# Redesigning a nanobody against a RelE/ParE family toxin

The target was a type II toxin-antitoxin system RelE/ParE family toxin from *Hymenobacter*.

Target sequence: MPRFALSELDGLDRLPNVRFPIYKLETNGTCEYDQWRETIKAEGTYAAELKTLDTLILMHAQMQRLSPSKYKELSGGGDIKEFEFRSRNLRIYGFKLPGGPGQQGKVIFIGGHNDKTQQKHDIARMRRTKKEYYDSQSK

Starting nanobody, numbered sequentially along the chain: QVQLVETGGGLVQPGGSLRLSCTASGFTITGSYMTWYRQAPGKQRELVAVISSTGRRTNYTDSVRGRFTISRDNTKNMVYLQMNSLKPEDTAVYYCNVLGDNSWGQGTQVTVSS

Co-folded model of the target and the binder:
Amino acid sequence: MPRFALSELDGLDRLPNVRFPIYKLETNGTCEYDQWRETIKAEGTYAAELKTLDTLILMHAQMQRLSPSKYKELSGGGDIKEFEFRSRNLRIYGFKLPGGPGQQGKVIFIGGHNDKTQQKHDIARMRRTKKEYYDSQSK
Amino acid sequence: QVQLVETGGGLVQPGGSLRLSCTASGFTITGSYMTWYRQAPGKQRELVAVISSTGRRTNYTDSVRGRFTISRDNTKNMVYLQMNSLKPEDTAVYYCNVLGDNSWGQGTQVTVSS
């Protein structure tokens, strides 16, 4: 069983009017989302697009409505719903943290490219990780 | 090595107060959401309180709202739980942790009885 932790999405806690938290998933001390972000920045082609996605994620936490072209809840994930943030070339995937007060929010797992084969792989990985995460939270 | 140590538990009468402390070592809590959980005998561990990385946001399970206050001191690498108006149903081992972490310390026992 991997060791999990949830870390703060950069800049979220200092924003006004945040309605629910958005976290990043750490697995065994490593954040795959942050590693993916470093890959996008180092390659450069989509770095500006990633900055736009950062803004969209923060707007979402402030309950500003996003169109389906920018944010969608995924079907087929069972009781614990999953989501994606969307841009022209990038996708950011995660799952909900449902529960009572203090347990609500959203967890970002990883990002990827808007490519049907890659998306299928990324969603499958996110679903396996979601299951492992929730299994680790039960006694 | 990463470690969280809970202290401040004890025996107290109903209506009394206790202040729990959590000391972190081997990492800084500054970037983490921190939590208190409790586990009564024969029950599953339950979330009691959560505090954001800067302390600006807190939340509580309904049964303790208005009676318990979570706080943090990032310069001392510590988290606290002030527990007021204690009831017998608050009797449990209390644990602090990083939000979402599945590794637990020994906790501190709180017993509320007349």
């Amino acid at each position: 069983m991997p060791r999990f932790a949830l870390s703060e999405l950069d800049g979220l806690d200092r924003l006004p009017n945040v309605r629910f938290p958005i976290y990043k998933l750490e697995t065994n001390g490593t954040c795959e989302y942050d590693q993916w972000r470093e890959t996008i920045k180092a390659e450069g082609t989509y770095a500006a697009e990633l900055k736009t996605l950062d803004t969209l994620i923060l707007m979402h936490a402030q309950m500003q409505r996003l169109s389906p072209s920018k944010y969608k809840e995924l079907s087929g994930g069972g009781d614990i719903k999953e989501f994606e943030f969307r841009s022209r070339n990038l996708r950011i995937y995660g799952f909900k943290l449902p529960g009572g007060p203090g347990q609500q929010g959203k967890v970002i797992f990883i990002g990827g490219h808007n490519d049907k084969t890659q998306q299928k792989h990324d969603i499958a990985r996110m679903r396996r990780t979601k299951k492992e995460y929730y299994d680790s939270q039960s006694k | 090595q990463v470690q969280l140590v809970e202290t401040g538990g004890g025996l107290v009468q109903p209506g009394g107060s206790l202040r729990l402390s959590c000391t972190a070592s081997g990492f800084t809590i500054t970037g983490s959401y921190m939590t208190w959980y409790r586990q009564a005998p024969g029950k599953q561990r339950e979330l009691v309180a959560v505090i954001s990385s800067t302390g600006r946001r807190t939340n509580y399970t309904d049964s303790v709202r208005g009676r318990f206050t979570i706080s943090r001191d990032n310069t001392k690498n510590m988290v606290y739980l002030q527990m007021n108006s204690l009831k017998p149903e608050d009797t449990a081992v209390y644990y602090c942790n990083v939000l979402g972490d599945n590794s637990w310390g020994q906790g501190t026992q709180v017993t509320v009885s007349s």

Every structure and binding outcome described here came from computation, not from experiment.

## CDR2 and the CDR3 leucine

The first design, p.Ser53Asn/p.Gly55Phe, altered the binder's CDR2, where Ser53 hydrogen-bonded to target Glu8 and Asp13, and Gly55 grazed Asp13. It scored below the starting nanobody, which remained the baseline. No reliable binding geometry emerged, but the larger side chains may have crowded the loop.

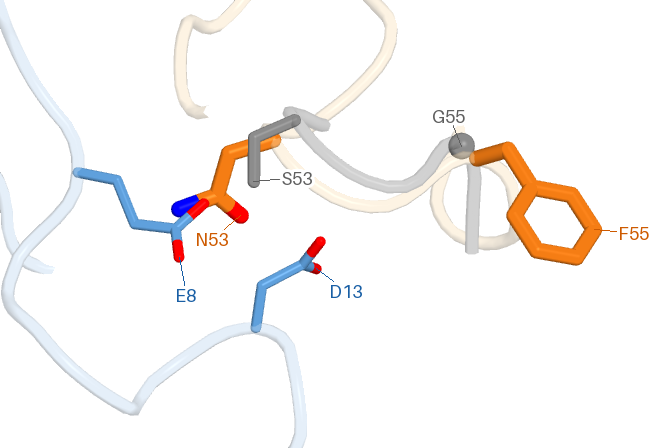
The p.Ser53Asn/p.Gly55Phe design is overlaid on the baseline pose, with old side chains gray, new ones orange, and target Glu8 and Asp13 blue. The close-ups each come from a single predicted structure, whose polar contacts are dashed; some don't hold up in repeat predictions, and the text doesn't count them.

The design p.Gly55Lys/p.Leu99Trp changed the same glycine along with CDR3's Leu99, which paired its backbone with target Leu6 and nestled against Leu6 and Tyr23. The pair was predicted to weaken binding. The new contacts were uncertain, and either change could have been responsible.

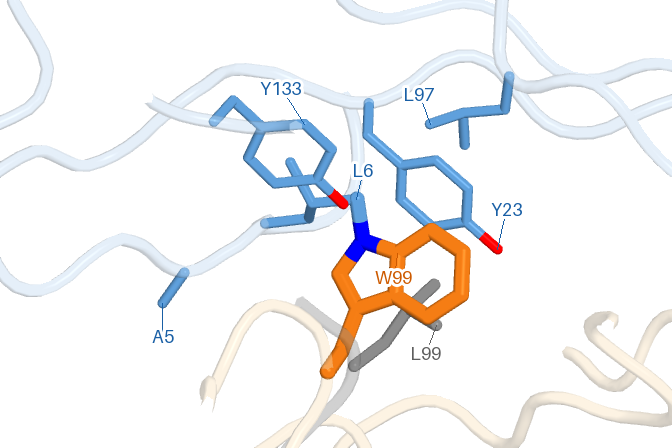
The p.Leu99Trp change is shown among target Leu6, Tyr23, Leu97 and Tyr133.

With p.Leu99Asn, the leucine resting on target Leu6 and Tyr23 gave way to a polar residue of similar size. This scored below the baseline. Although the complex could not be modelled reliably, an amide probably suited this hydrophobic patch poorly.

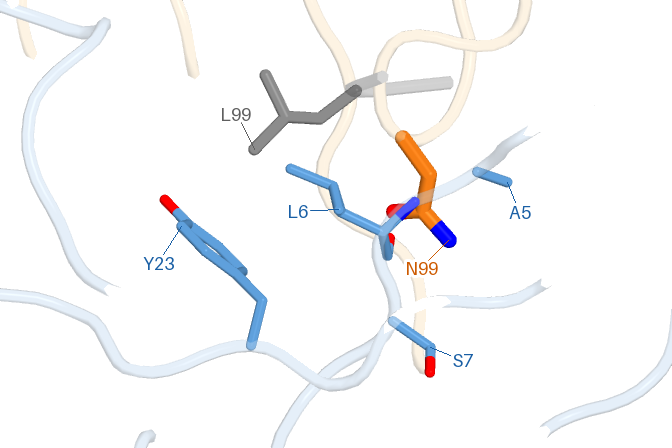
The p.Leu99Asn design is overlaid on the baseline pose near target Leu6 and Tyr23.

Next came p.Arg57Asp/p.Asn59Leu. Binder Arg57 formed a salt bridge with target Asp13, hydrogen-bonded to the backbones of Asp13 and Leu15, and touched Val18; binder Asn59 lay against target Pro101. Predicted binding weakened, and the nanobody's placement became uncertain. Repulsion between the new aspartate and target Asp13 was plausible, though neither change was tested alone.

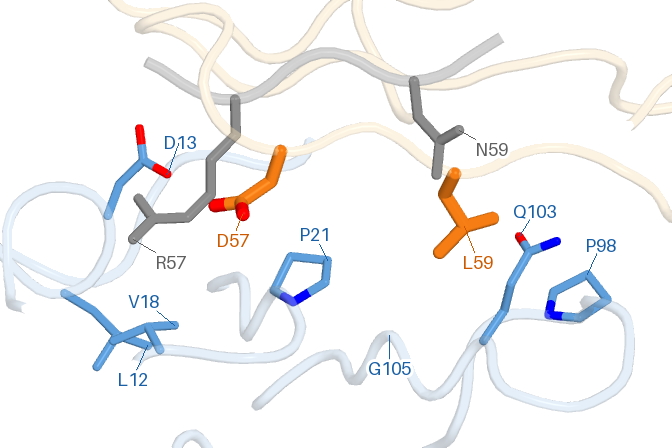
The p.Arg57Asp/p.Asn59Leu changes appear with target Asp13, Val18, Pro98 and Gln103.

## CDR1 and the end of CDR3

In CDR1, p.Ser32Tyr replaced a serine that had no consistent contact with the target. The design scored above the baseline and took its place. Tyr32 lay against target Ser7 and Glu26 and hydrogen-bonded to Glu26. Its longer reach apparently outweighed the loss of binder Asn102's hydrogen bonds to the target backbone at Pro2 and Phe4.

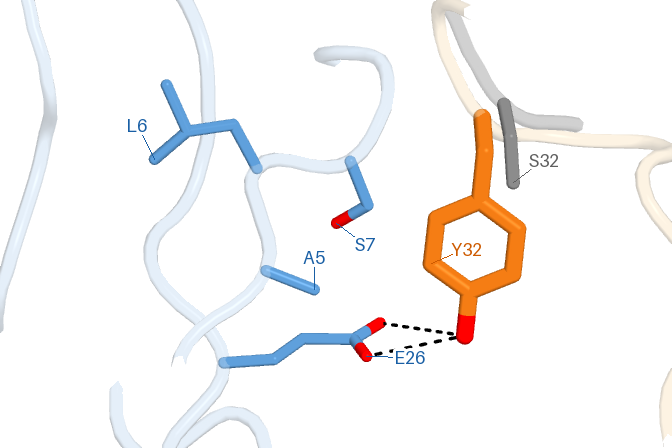
The p.Ser32Tyr change is shown beside target Ser7 and Glu26.

On this Tyr32 baseline, p.Asp101Pro removed a CDR3 aspartate that leaned on target Arg3, formed a salt bridge with it, and paired backbones with target Phe4. The design scored far below the baseline and yielded no dependable pose. Proline restricts backbone shape and lacks an amide hydrogen, so it may have disrupted that pairing.

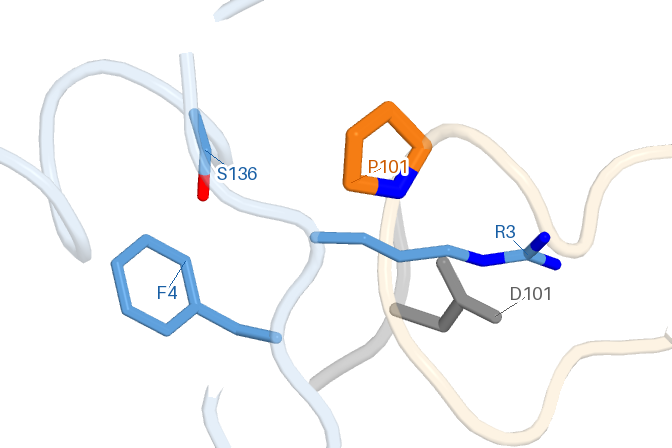
The p.Asp101Pro design is overlaid on the baseline pose near target Arg3, Phe4 and Ser136.

## Anchoring contacts in CDR2 and CDR3

The design p.Arg57Phe/p.Leu99Gly/p.Asp101Ala replaced the salt-bridge partners of target Asp13 and Arg3, along with the leucine covering target Leu6 and Tyr23. It was predicted to weaken binding greatly. New contacts could not be assigned; losing several anchors together was a likely cause, with each one's share unknown.

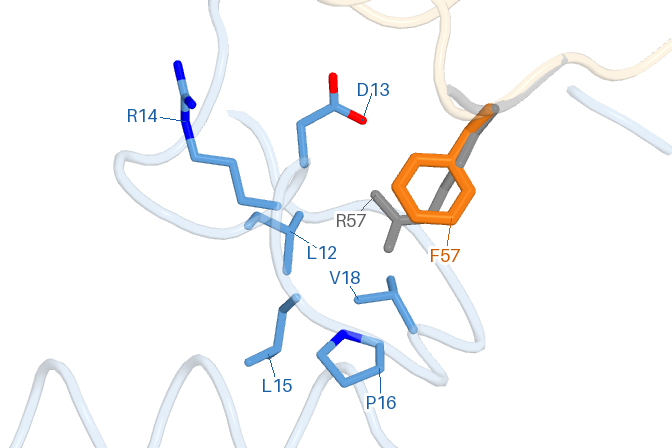
The p.Arg57Phe change is overlaid on the baseline pose near target Asp13, Leu15 and Val18.

The change p.Ser53Arg put a positive charge where serine touched target Glu8 and hydrogen-bonded to both Glu8 and Asp13. It scored below the baseline, with no trustworthy model of the complex. Despite its complementary charge, arginine was probably too large for this position.

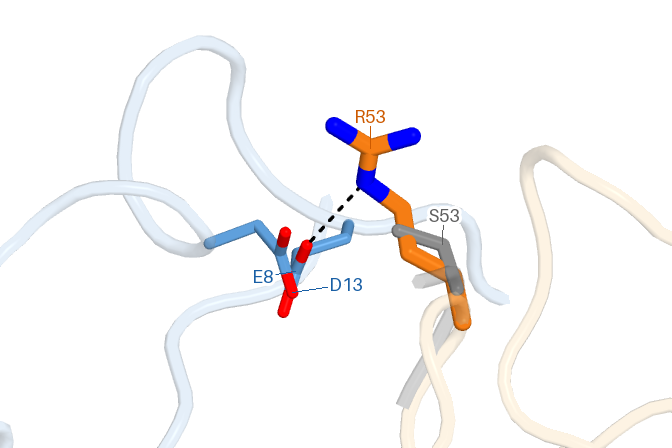
The p.Ser53Arg change is shown with target Glu8 and Asp13.

In p.Arg56Asn/p.Asn102Asp, the outgoing arginine had hydrogen-bonded to the backbone of target Arg14, and the outgoing asparagine had touched target Ser136. The prediction was for weaker binding. With the pose unresolved, the contacts offered no explanation.

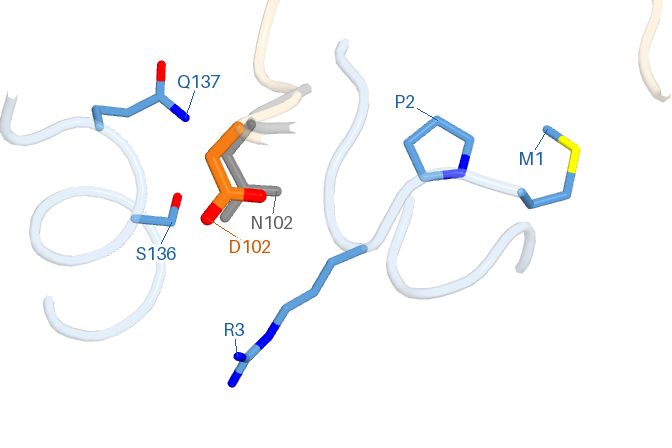
The p.Asn102Asp change appears near target Pro2, Arg3, Ser136 and Gln137.

The change p.Ser52Tyr enlarged a serine that hydrogen-bonded to target Asp13. This design scored below the baseline and could not be placed with confidence. Tyrosine kept a hydroxyl, but its ring may not have fitted so close to the target.

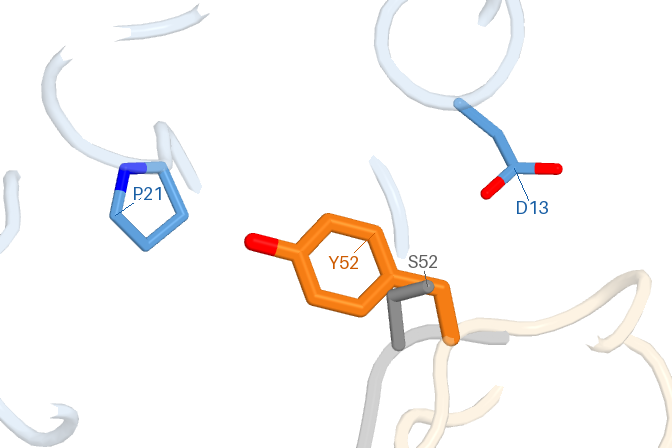
The p.Ser52Tyr change is shown beside target Asp13 and Pro21.

The design p.Tyr32Ser/p.Thr54Asn removed the tyrosine contacting target Ser7 and Glu26, and replaced a threonine that held target Asp13 through backbone and side-chain hydrogen bonds. It scored far below the baseline, leaving no clear geometry. Undoing the earlier gain probably explained part of the fall, and the asparagine may have added to it.

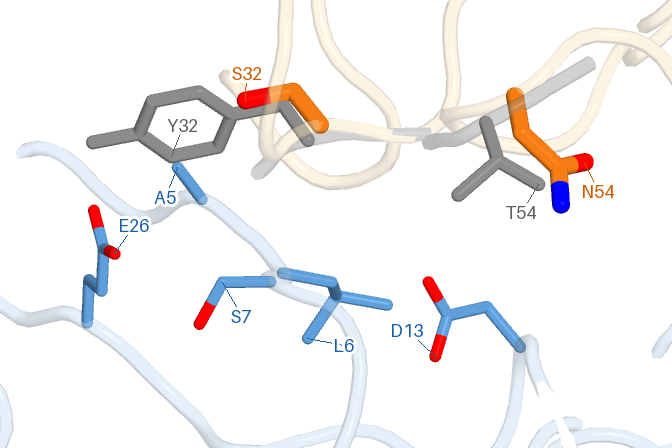
The p.Tyr32Ser/p.Thr54Asn changes appear with target Ser7, Asp13 and Glu26.

## The tip of CDR2

Three binder residues that hydrogen-bonded to target Asp13 changed together in p.Ser53Ala/p.Thr54Asp/p.Arg57Glu; Ser53 also bonded to target Glu8. Binding was predicted to weaken sharply. No firm pose was obtained, but two added carboxylates would be expected to repel this acidic patch.

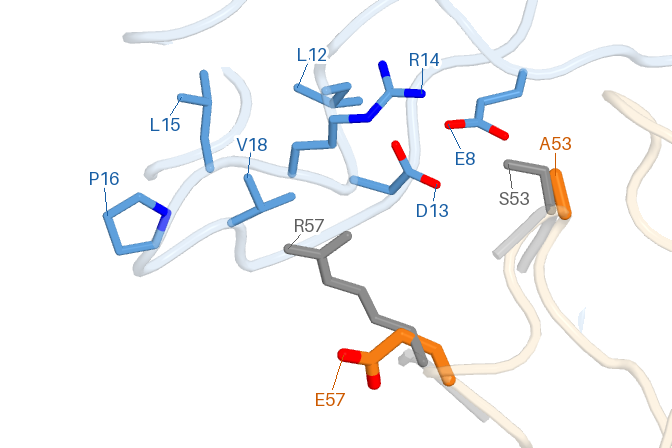
The p.Ser53Ala/p.Arg57Glu changes are shown near target Glu8, Asp13 and Val18.

The design p.Ser53Gly/p.Thr54Ser trimmed the serine bonded to target Glu8 and Asp13 and the threonine bonded to Asp13. It scored far above the baseline, and both changes were carried forward. Gly53 now hydrogen-bonded to target Glu8 through its backbone, while Ser54 did so through backbone and side chain and still touched Asp13.

Elsewhere, binder Tyr32 reached target Ala5, and binder Tyr33 gained backbone pairing with target Leu6 and contact with Ser7 while leaving Pro21. Binder Ser52 lost its bond to target Asp13. The slimmer loop may have let CDR1 settle closer, although neither change could be credited alone.

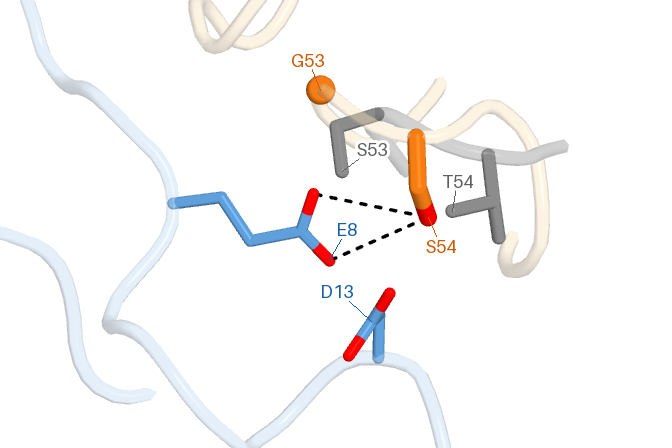
The p.Ser53Gly/p.Thr54Ser changes appear beside target Glu8 and Asp13.

The change p.Arg56Tyr replaced an arginine that now lay against target Asp13 and Arg14, close to the latter's positive charge. The design scored about level with the baseline and was not kept. Tyrosine touched the same two residues, so any relief from repulsion by Arg14 was perhaps offset by lost attraction to Asp13.

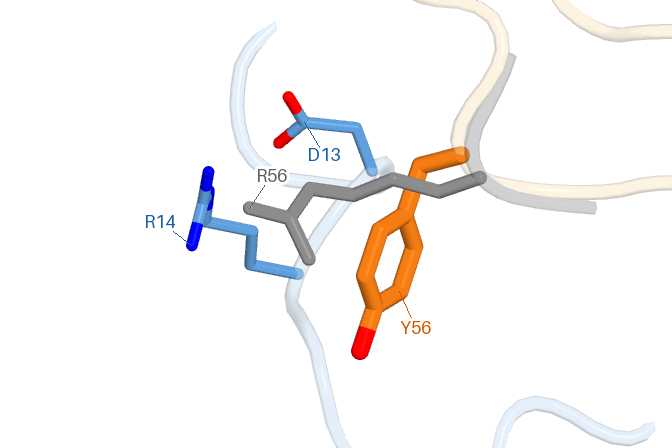
The p.Arg56Tyr change is shown with target Asp13 and Arg14.

## CDR1 along the target strand

The design p.Tyr33Gly/p.Arg56Tyr/p.Asp101Gly spanned all three binder loops. Tyr33 paired backbones with target Leu6 and touched Ser7, Glu8 and Tyr23; binder Arg56 adjoined target Asp13 and Arg14; binder Asp101 bonded to target Arg3 and Phe4. The combination was predicted to strengthen binding and became the baseline.

Both glycines made only glancing contacts, and Tyr56 rested on target Arg14. Framework Leu47 reached target Pro101, while binder Ser52 and the Ser54 backbone gained hydrogen bonds to target Asp13. That backbone released target Glu8, and binder Arg57 lost contacts with target Leu12 and Val18. The nanobody may have reseated itself, but these exchanges did not clearly explain the gain.

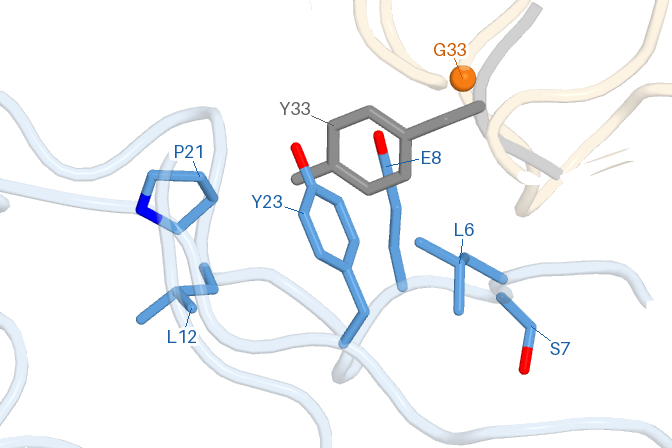
The p.Tyr33Gly change appears with target Leu6, Ser7, Glu8 and Tyr23.

The change p.Tyr32Trp enlarged the ring that touched target Ser7 and hydrogen-bonded to Glu26. It scored far below the baseline. Tryptophan spread over target Ala5, Leu6, Ser7 and Glu26, but the bond to Glu26 vanished, as did the backbone pairing of binder Gly31 with target Glu8. Broader packing apparently could not replace those hydrogen bonds.

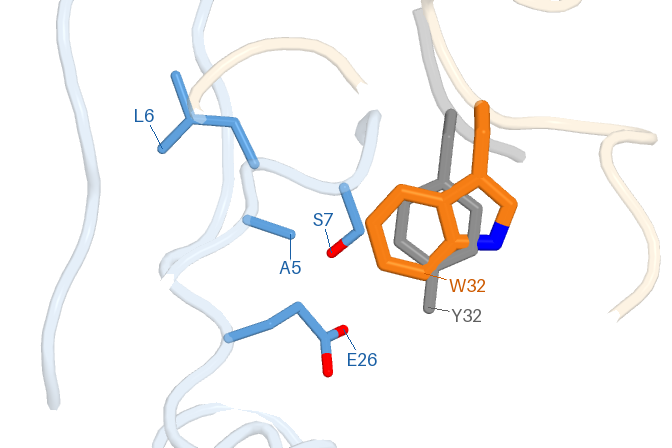
The p.Tyr32Trp change is shown against target Ala5, Leu6, Ser7 and Glu26.

## The interface as a whole

The best design, p.Ser32Tyr/p.Tyr33Gly/p.Ser53Gly/p.Thr54Ser/p.Arg56Tyr/p.Asp101Gly, scored far above the starting nanobody and had a confidently predicted interface.

Its sequence was: QVQLVETGGGLVQPGGSLRLSCTASGFTITGYGMTWYRQAPGKQRELVAVISGSGYRTNYTDSVRGRFTISRDNTKNMVYLQMNSLKPEDTAVYYCNVLGGNSWGQGTQVTVSS

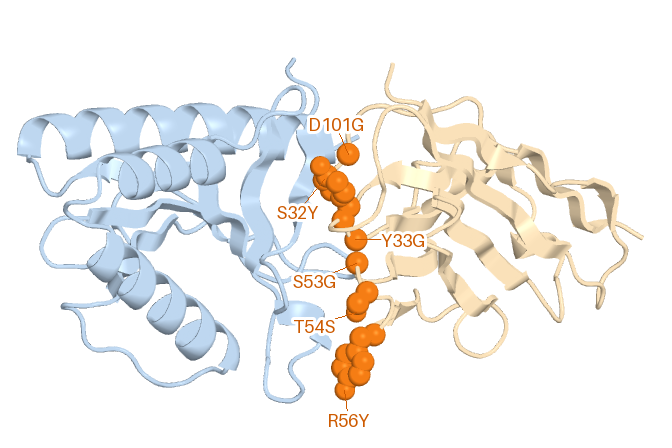
The whole complex shows the target in pale blue and the binder in pale orange, with side chains that differ from the start as orange spheres.

The predictions favored small residues in the binder's CDR2, with Ser52, Gly53 and Ser54 supplying hydrogen bonds to the acidic patch of target Glu8 and Asp13. They also favored tyrosine at binder position 32 to reach target Glu26, and hydrophobic leucine at 99 against target Leu6 and Tyr23. Binder Arg57 held the target backbone at Asp13 and Leu15, and every design replacing it scored lower, though always alongside other changes. Further hydrogen bonds joined binder Gly31 to target Glu8, Gly100 to Gln137, and Asn102 to Pro2 and Phe4.

Glycines at binder positions 33 and 101 were favored in combination with Tyr56, so the salt bridge to target Arg3 appeared dispensable. The predictions disfavored bulky residues at 52 or 53, tryptophan at 32, asparagine at 99, proline at 101, and combinations that placed acidic side chains opposite target Asp13.